Designing a minibinder against a DsrE family protein

The surface that this binder covers, on a DsrE family protein from Halobacteriales, is largely polar. Helices supply asparagine, glutamine and arginine side chains, and beside them runs an acidic loop with an exposed proline. The binder has 72 residues and lays two helices across this site.

Target sequence: MSGHIDGVVVHITSPDANDWQQALRNVSNLHSDESVPVEPNLITIVVNGDATRFLQADEPDADRLSRLADSGVRILACSNSLERLGYSPDELADGVDTVDSGVAEVTRLQWHGNGYLKLP

Starting binder sequence: HLTGEQREKRKELQKILDPLKAINSVLNAEWFGLKAIAKAGGNTLPTRTAIETVKNKIITVAKMKDSVEAQM

Computed backbone of the complex, before any changes:
């Protein structure tokens, strides 16, 4: 029943640059698809593991992430993953926020009725 | 859903897309290597210039890949 799904969590874990770019393209496709009318503020991207490297402010895709966040998409970096990789939250692209544990947040979001989409 | 002609068109586009993916992988590896050099040996002007050059190539390749995929 479409009325029971309020949003979607997009879970990204691959450290491969082609997978990352494909995942972002597919979020844009979801955002623009009229047959699945999900509001941008109901799309949450959670990035775990080595993929969190792509969330840094100096990354080629940083401006694209900031534009997604400006449109209302929530973008969450797993703090545990950032710490393991030696990144500071201060180095994240504008519009990217943190959560202590990405997998815990994915779990909480699903408990609250969000659909789950693993991308690429 | 796809016709035989559409399937053949997708195969031809994949022949363009696969090299772009390979180039993207190489560029991303180079970008990370240059950043490691900058961190370890200092953030010199030649190194910053090289980093920006590779970053712009990554952006360009990403746009080319998007254009090809949009036709598929």
């Amino acid at each position: 029943m479409s009325g029971h799904i309020d949003g979607v969590v997009v879970h990204i874990t691959s450290p491969d640059a082609n997978d990352w770019q494909q995942a972002l393209r597919n979020v844009s496709n979801l955002h623009s698809d009229e047959s699945v009318p999900v509001e941008p503020n109901l799309i949450t991207i959670v990035v775990n593991g080595d993929a969190t490297r792509f969330l840094q402010a100096d990354e080629p895709d940083a401006d694209r992430l900031s534009r997604l966040a400006d449109s209302g998409v929530r973008i969450l970096a797993c703090s545990n993953s950032l710490e393991r990789l030696g990144y500071s939250p201060d180095e994240l692209a504008d519009g990217v926020d943190t959560v202590d544990s990405g997998v815990a947040e994915v779990t909480r979001l699903q408990w609250h009725g969000n659909g789950y989409l693993k991308l690429p | 859903h796809l016709t035989g002609e559409q399937r053949e068109k997708r195969k031809e586009l994949q022949k363009i897309l696969d090299p772009l993916k390979a180039i993207n992988s190489v560029l991303n590896a180079e970008w990370f290597g240059l950043k490691a050099i900058a961190k370890a040996g200092g953030n010199t002007l030649p190194t910053r210039t090289a980093i920006e050059t590779v970053k712009n190539k990554i952006i360009t390749v990403a746009k080319m890949k998007d254009s090809v995929e949009a036709q598929m």

All structures and changes in binding described here are computed predictions, not laboratory measurements.

On the binder's first helix, Lys21, Asn24 and Ser25 hydrogen bond to target Asn18, and Asn24 also reaches target Gln21. Further along, Asn28 rests on target Ala17, Trp31 covers the target loop from Asp58 to Pro60, Phe32 leans on target Arg53, and Lys35 pairs with target Asp58. On the second helix, Lys55, Ile58 and Ile59 gather around target Pro60, Lys65 hydrogen bonds to target Asn18 and Gln21, and Glu69 forms a salt bridge with target Arg25. Each design is made from the best one so far, the baseline, and compared with it.

The first design carries Ile58Arg, and predicted binding is weaker. The arginine still touches target Pro60 and adds a salt bridge to target Glu59. Binder Trp31 trades its packing against that glutamate for a hydrogen bond, and both Trp31 and Lys55 come away from the proline. The new polar contacts apparently do not repay the lost packing, and the starting design remains the baseline.

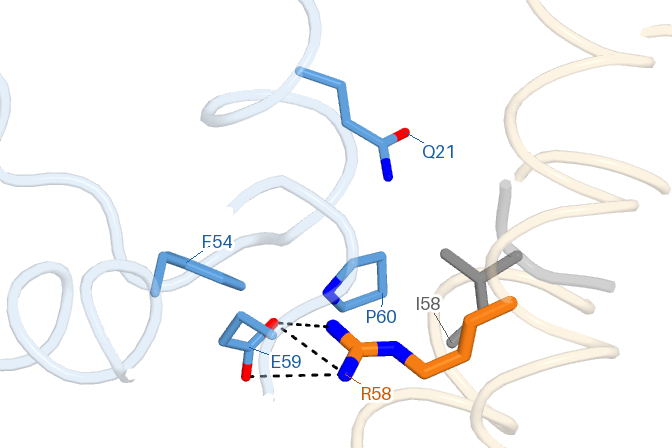
Ile58Arg near target Gln21, Phe54, Glu59 and Pro60, with the old side chain gray, the new one orange and target residues blue. The close-ups each come from a single predicted structure, whose polar contacts are dashed; the text follows the consensus of the predictions, so the two can differ.

Lys65Thr leaves the modelled interaction about the same. The short threonine gives up lysine's hydrogen bonds to target Asn18 and Gln21 and settles against target Arg25, while binder Asn24 also loses its bond to Gln21. These bonds seem dispensable, perhaps because water can satisfy the same groups. The mutation is not kept.

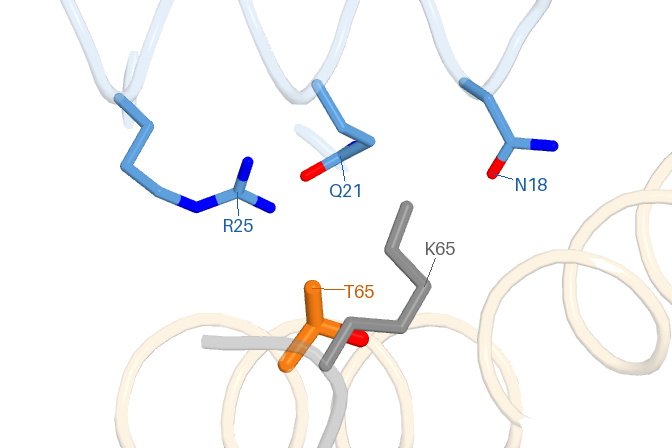
Lys65Thr beside target Asn18, Gln21 and Arg25.

With Phe32Tyr/Ala62Ser, predicted binding is stronger. Tyrosine keeps the ring against target Arg53 and adds packing and a hydrogen bond with target Glu59. On the second helix, Ala62 only grazes target Gln21, and serine makes similarly faint contact with target Gln21, Asp61 and Arg64. A tyrosine hydroxyl suits an acidic neighbor and is the more visible explanation, but neither mutation is tested alone. Both enter the baseline.

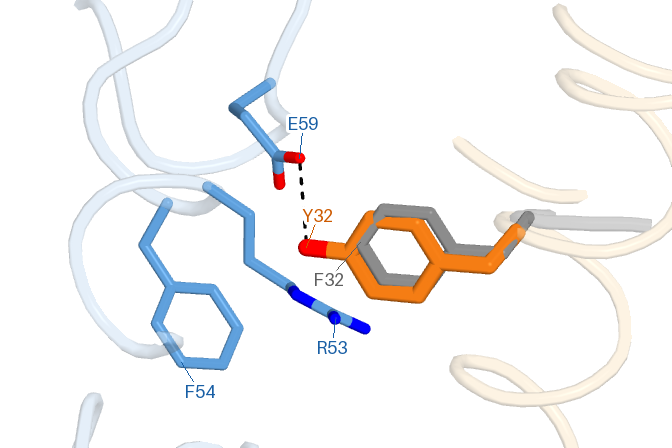
Phe32Tyr with target Arg53, Phe54 and Glu59.

Ile59Phe/Asp66Trp makes the modelled interaction much weaker. In the baseline, binder Ile59 sits on target Pro60 and binder Asp66 forms a salt bridge with target Arg64. Phenylalanine finds no stable contact, while tryptophan spreads over target Leu24, Arg25, Ser28 and Arg64 and makes a backbone hydrogen bond with Arg25. Binder Lys35 also gains a salt bridge to target Glu59. The lost proline contact and charge pair may outweigh these additions, and the design is dropped.

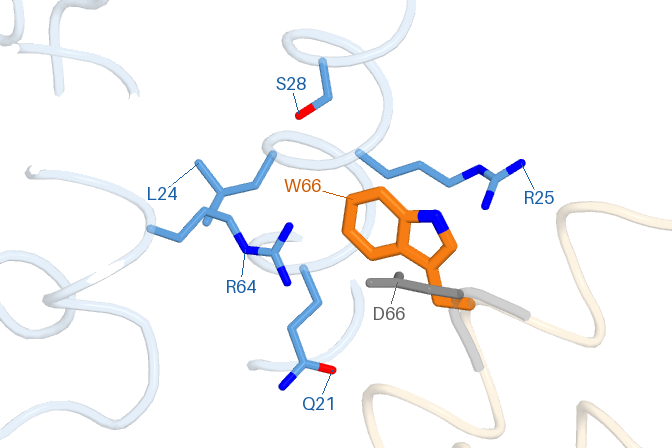
Asp66Trp among target Gln21, Leu24, Arg25, Ser28 and Arg64.

Lys65Gly is predicted to be harmless, though no improvement, so the baseline stands. Glycine merely brushes target Arg25. The hydrogen bonds from binder positions 65 and 24 to target Gln21 disappear, as does the salt bridge from binder Glu69 to target Arg25. Binder Ser62 may compensate by hydrogen bonding to those same target residues. Once again the lysine looks expendable.

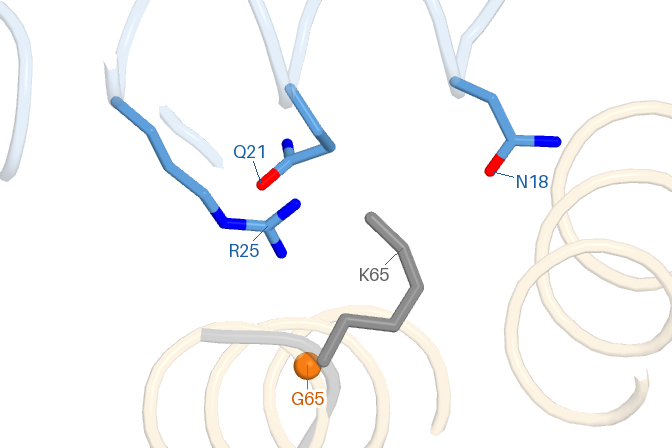
Lys65Gly near target Asn18, Gln21 and Arg25.

For Lys55Tyr/Asp66Ile, predicted binding is much weaker, and neither mutation is kept. Baseline Lys55 lies against target Pro60 and hydrogen bonds to the backbone of target Asp58, while Asp66 pairs with target Arg64. The variant cannot be placed reliably on the target, so its contacts are unknown. Removing charges that complement the target at both sites is a plausible cause.

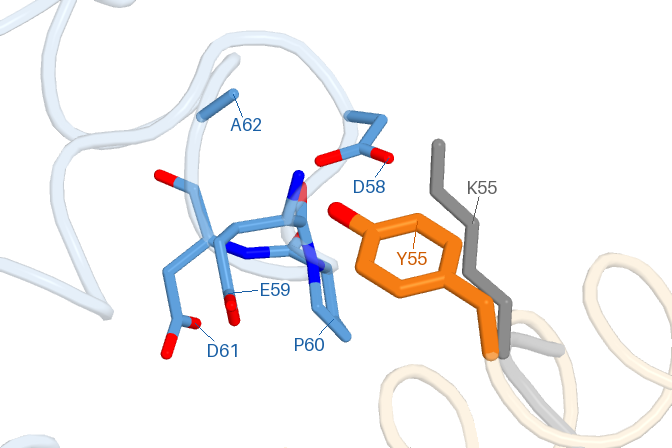
Lys55Tyr, laid onto the earlier design's pose, with target residues Asp58 through Ala62.

With Asn24Met/Ser25Pro, the modelled interaction gets weaker, and the design is set aside. The original first-helix residues both hydrogen bond to target Asn18, and Asn24 also bonds to target Gln21. Methionine offers only packing against target Ala17 and Asn18, and proline hardly reaches the latter. The loss of polar partners could be responsible, as could proline's tendency to distort a helix.

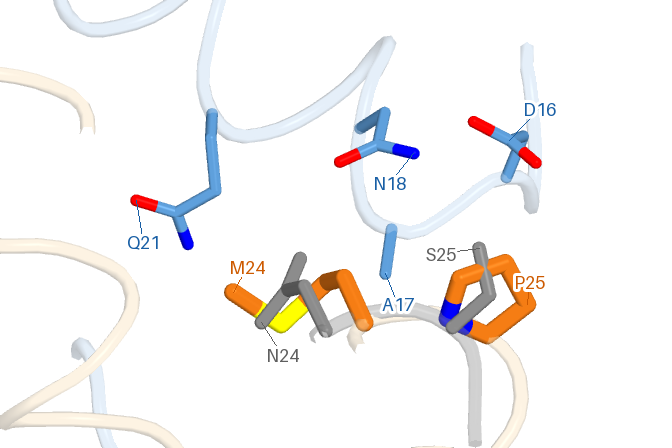
Asn24Met/Ser25Pro opposite target Asp16, Ala17, Asn18 and Gln21.

Lys35Met/Lys65His is predicted to be harmful and is not carried forward. Methionine touches target Asp58 but cannot form lysine's salt bridge, and histidine rests on target Arg25 instead of bonding to target Gln21. Binder Lys55 also loses its hydrogen bond to the target loop, Ile59 its proline contact, and Glu69 its salt bridge. Since position 65 tolerates threonine and glycine, suspicion falls on the lost charge at 35, although histidine may have its own cost.

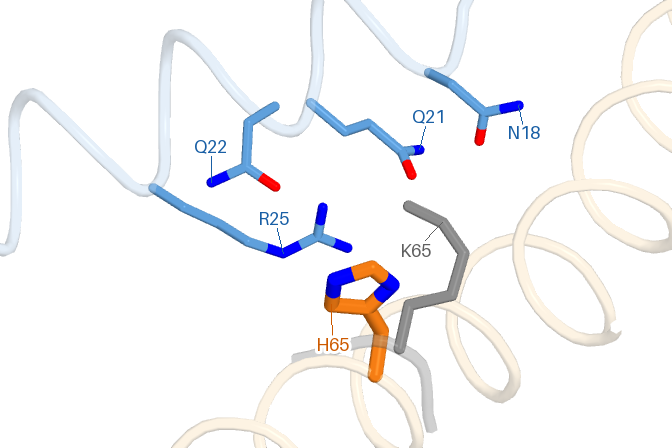
Lys65His with target Asn18, Gln21, Gln22 and Arg25.

Ser62Gln on its own makes predicted binding much weaker, leaving the baseline as it is. Where serine scarcely meets the target, glutamine presses against target Gln21. Meanwhile binder Ile59 leaves target Pro60, and binder Asp66 loses its salt bridge with target Arg64. The longer side chain probably acts as a wedge, gaining a local contact while displacing its neighbors along the helix.

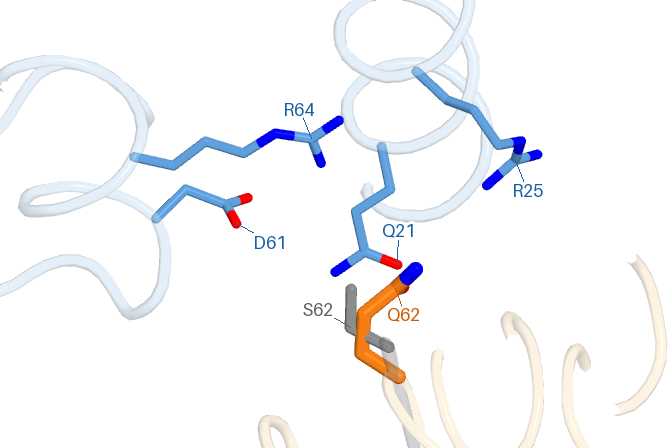
Ser62Gln among target Gln21, Arg25, Asp61 and Arg64.

Next comes Lys21Leu/Glu69Arg, for which the modelled interaction gets much weaker. Leucine preserves lysine's packing and backbone hydrogen bond with target Asn18. Arginine at 69 still touches target Arg25, but replaces a salt bridge with neighboring positive charges. Repulsion is a natural explanation, though a hidden cost of the leucine cannot be excluded. Both mutations are discarded.

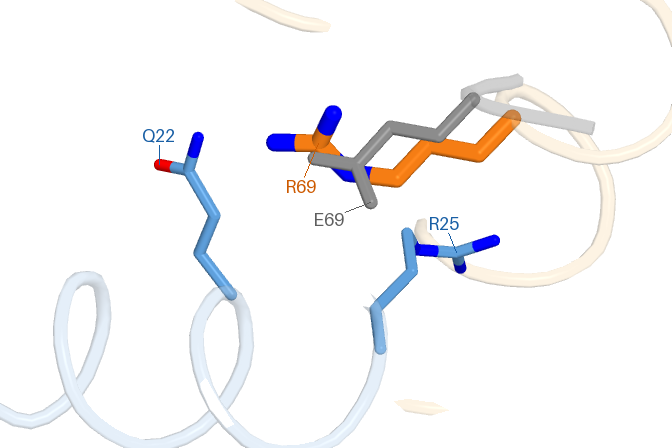
Glu69Arg beside target Gln22 and Arg25.

With Ser62Asp, predicted binding is weaker, so serine stays. Aspartate makes fuller contact with target Gln21 and forms salt bridges with target Arg25 and Arg64. However, it also sits near the negative charge of target Asp61, and binder Asp66 loses its own pairing with Arg64. The new acid may be competing with an existing one while adding repulsion and bulk.

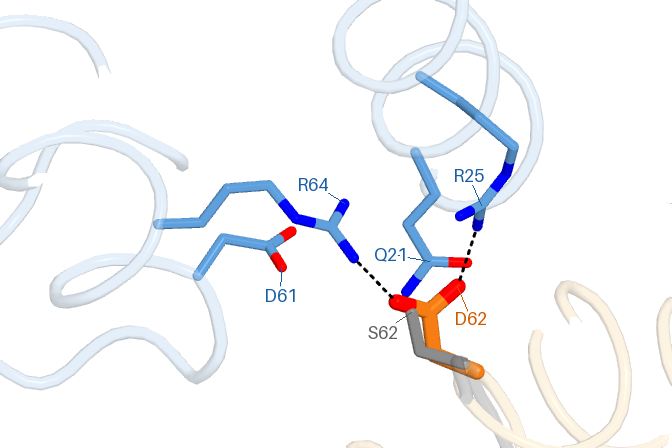
Ser62Asp with target Gln21, Arg25, Asp61 and Arg64.

Ser25Leu/Ser62Asn weakens the modelled interaction and is not adopted. Leucine replaces a hydrogen bond to target Asn18 with simple packing. Asparagine moves against target Gln21, which loses its bonds to binder Asn24 and Lys65, and binder Asp66 again parts from target Arg64. That salt bridge breaks with glutamine, aspartate and asparagine alike, suggesting limited room at 62, although here the leucine may share the blame.

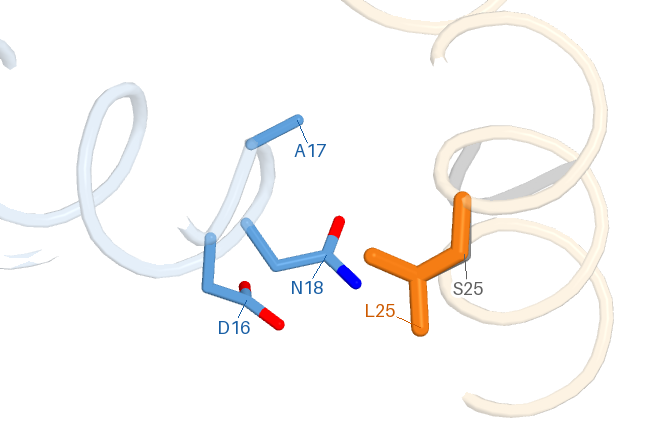
Ser25Leu near target Asp16, Ala17 and Asn18.

Lys21Leu/Lys55Met is predicted to be very harmful, and the baseline holds. Leucine again keeps the contacts with target Asn18. Methionine stays on target Pro60 but cannot donate lysine's hydrogen bond to the backbone of target Asp58. Binder Ile59 and Asp66 lose their respective partners, target Pro60 and Arg64, even as binder Lys35 gains a salt bridge to target Glu59. The second helix seems less well seated, but either mutation could contribute.

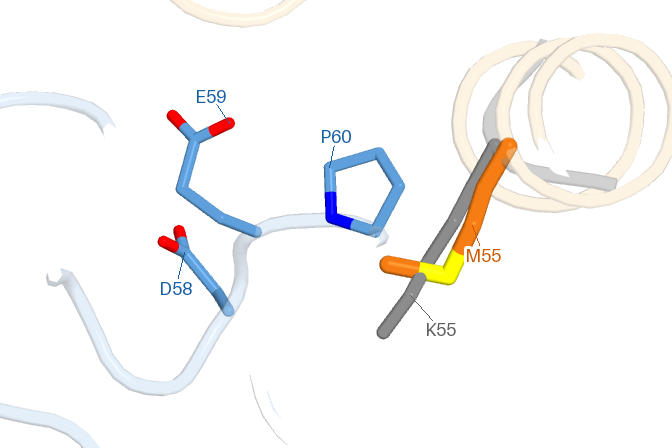
Lys55Met against target Asp58, Glu59 and Pro60.

With Trp31Phe, the modelled interaction gets stronger. In the baseline, tryptophan covers target Asp58 and Pro60, whereas phenylalanine covers target Glu59 and Pro60. Binder Lys35 adds a salt bridge to Glu59 and binder Ser62 settles against target Gln21, although binder Lys55 loses its bond to the loop backbone. The smaller ring probably fits the loop more comfortably. This single mutation earns the credit and joins the baseline.

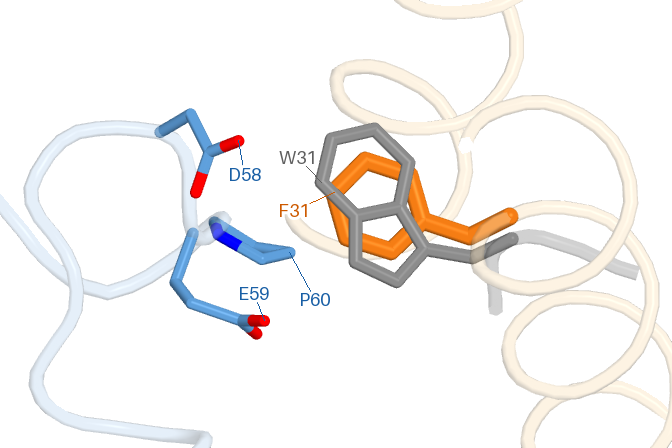
Trp31Phe over target Asp58, Glu59 and Pro60.

Ser25Thr/Lys55Glu gives much weaker predicted binding and is dropped. Baseline Ser25 hydrogen bonds to target Asn18 and Lys55 rests on target Pro60, but no trustworthy arrangement emerges for the variant. Glutamate would bring negative charge toward an already acidic loop, and branched threonine is not an ideal helix residue. Both explanations remain conjecture.

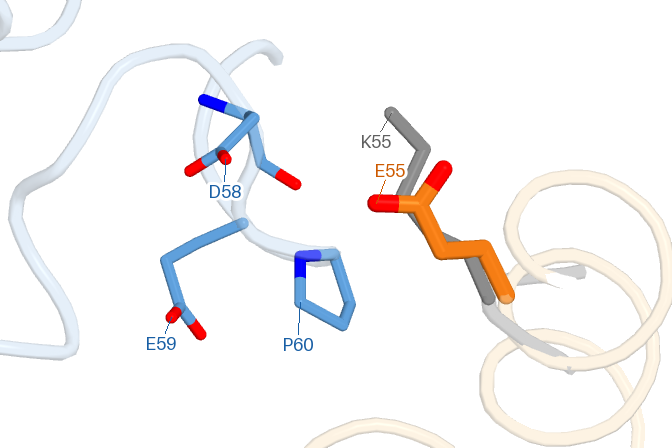
Lys55Glu, laid onto the earlier design's pose, near target Asp58, Glu59 and Pro60.

For Ile58His/Ser62Ala, the modelled interaction is much weaker, and the baseline is retained. Histidine touches target Pro60 as isoleucine does, alanine has less contact than serine with target Gln21, and binder Lys55 regains its bond to the backbone of target Asp58. These contacts do not explain so large a loss. Possibly the polar ring matches the proline less well than an aliphatic side chain.

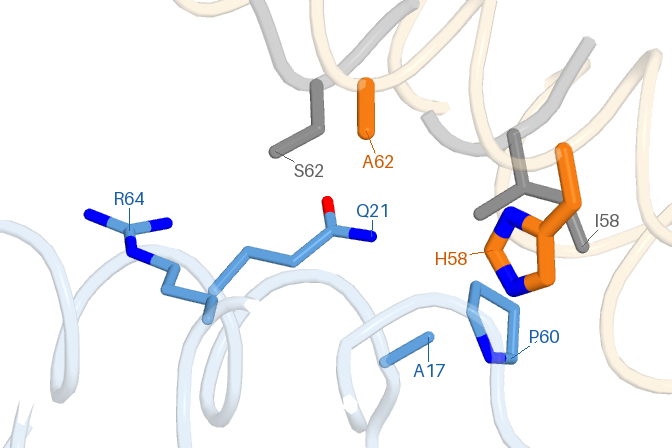
Ile58His/Ser62Ala with target Ala17, Gln21, Pro60 and Arg64.

With Lys21Leu/Lys65Leu, predicted binding is much weaker, so both lysines stay. In the baseline, binder Lys21 lies against target Asn18 and makes a backbone hydrogen bond with it, while binder Lys65 bonds to target Gln21. The variant's position on the target is too uncertain for contacts to explain the result. Lys21Leu recurs in designs that fare badly, which makes it a suspect, but leucine at 65 may also be less acceptable than threonine or glycine.

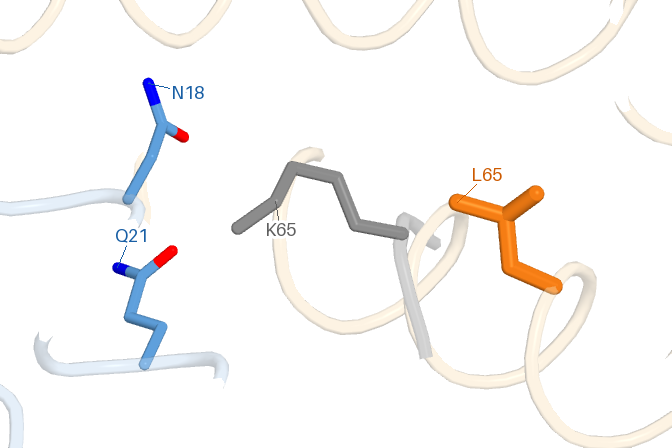
Lys65Leu, laid onto the earlier design's pose, beside target Asn18 and Gln21.

Asn28Phe/Ser62Ala is predicted to be helpful, and both mutations are kept. Asparagine touches only target Ala17, while phenylalanine spans target Ala17, Gln21, Phe54 and Pro60. Alanine again just skims Gln21, binder Lys55 recovers its bond to the backbone of target Asp58, and binder Asn24 loses packing against target Asn18. The ring plausibly fills space between the target's helices and loop, though it is not tested alone. Because Ser62Ala also appears alongside Ile58His, the contrast between the two designs points to the mutations at 28 and 58.

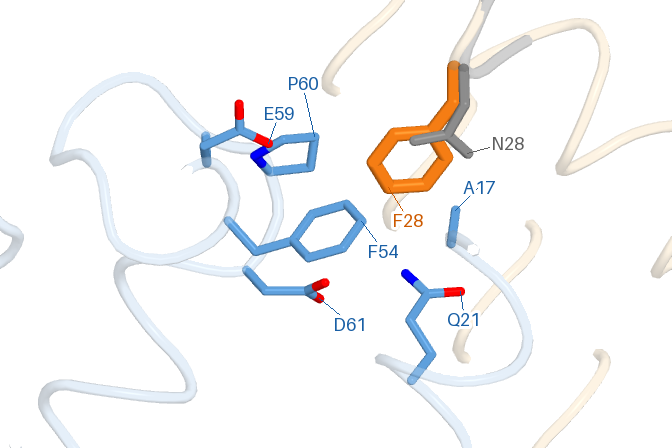
Asn28Phe among target Ala17, Gln21, Phe54, Glu59, Pro60 and Asp61.

This design is the best overall, with predicted binding much stronger than at the start and a confidently modelled interface. Position 62 has returned to alanine, so the net change is Asn28Phe/Trp31Phe/Phe32Tyr.

Final binder sequence: HLTGEQREKRKELQKILDPLKAINSVLFAEFYGLKAIAKAGGNTLPTRTAIETVKNKIITVAKMKDSVEAQM

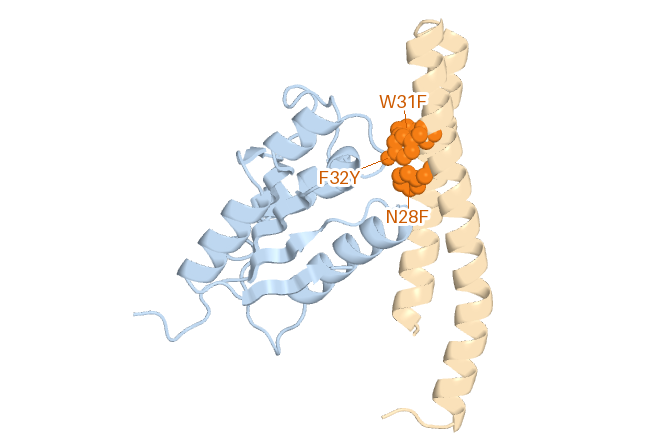
The final complex, with the target pale blue, the binder pale orange and side chains that differ from the start as orange spheres.

The predictions favor a binder that surrounds target Pro60 with well-fitted nonpolar side chains: phenylalanines at 28 and 31 on the first helix and isoleucines at 58 and 59 on the second. Beside them, binder Tyr32 provides a ring for target Arg53 and a hydroxyl for target Glu59. Around this center they favor complementary charges, with lysines at 35 and 55 facing the acidic loop and acids at 66 and 69 facing target Arg64 and Arg25. Binder Asn24 and Ser25 supply polar partners for target Asn18. Most of these preferences rest on paired mutations and are correspondingly less certain.

Binder position 62 does best when small, as alanine or serine, whereas position 65 can trade its lysine for threonine or glycine without predicted cost. The predictions argue against polar or bulkier replacements for the isoleucines, like charges facing each other, and added contacts that displace existing ones. Binder Lys21 is also safer left alone, since every design with leucine there has much weaker predicted binding, although that mutation never appears by itself.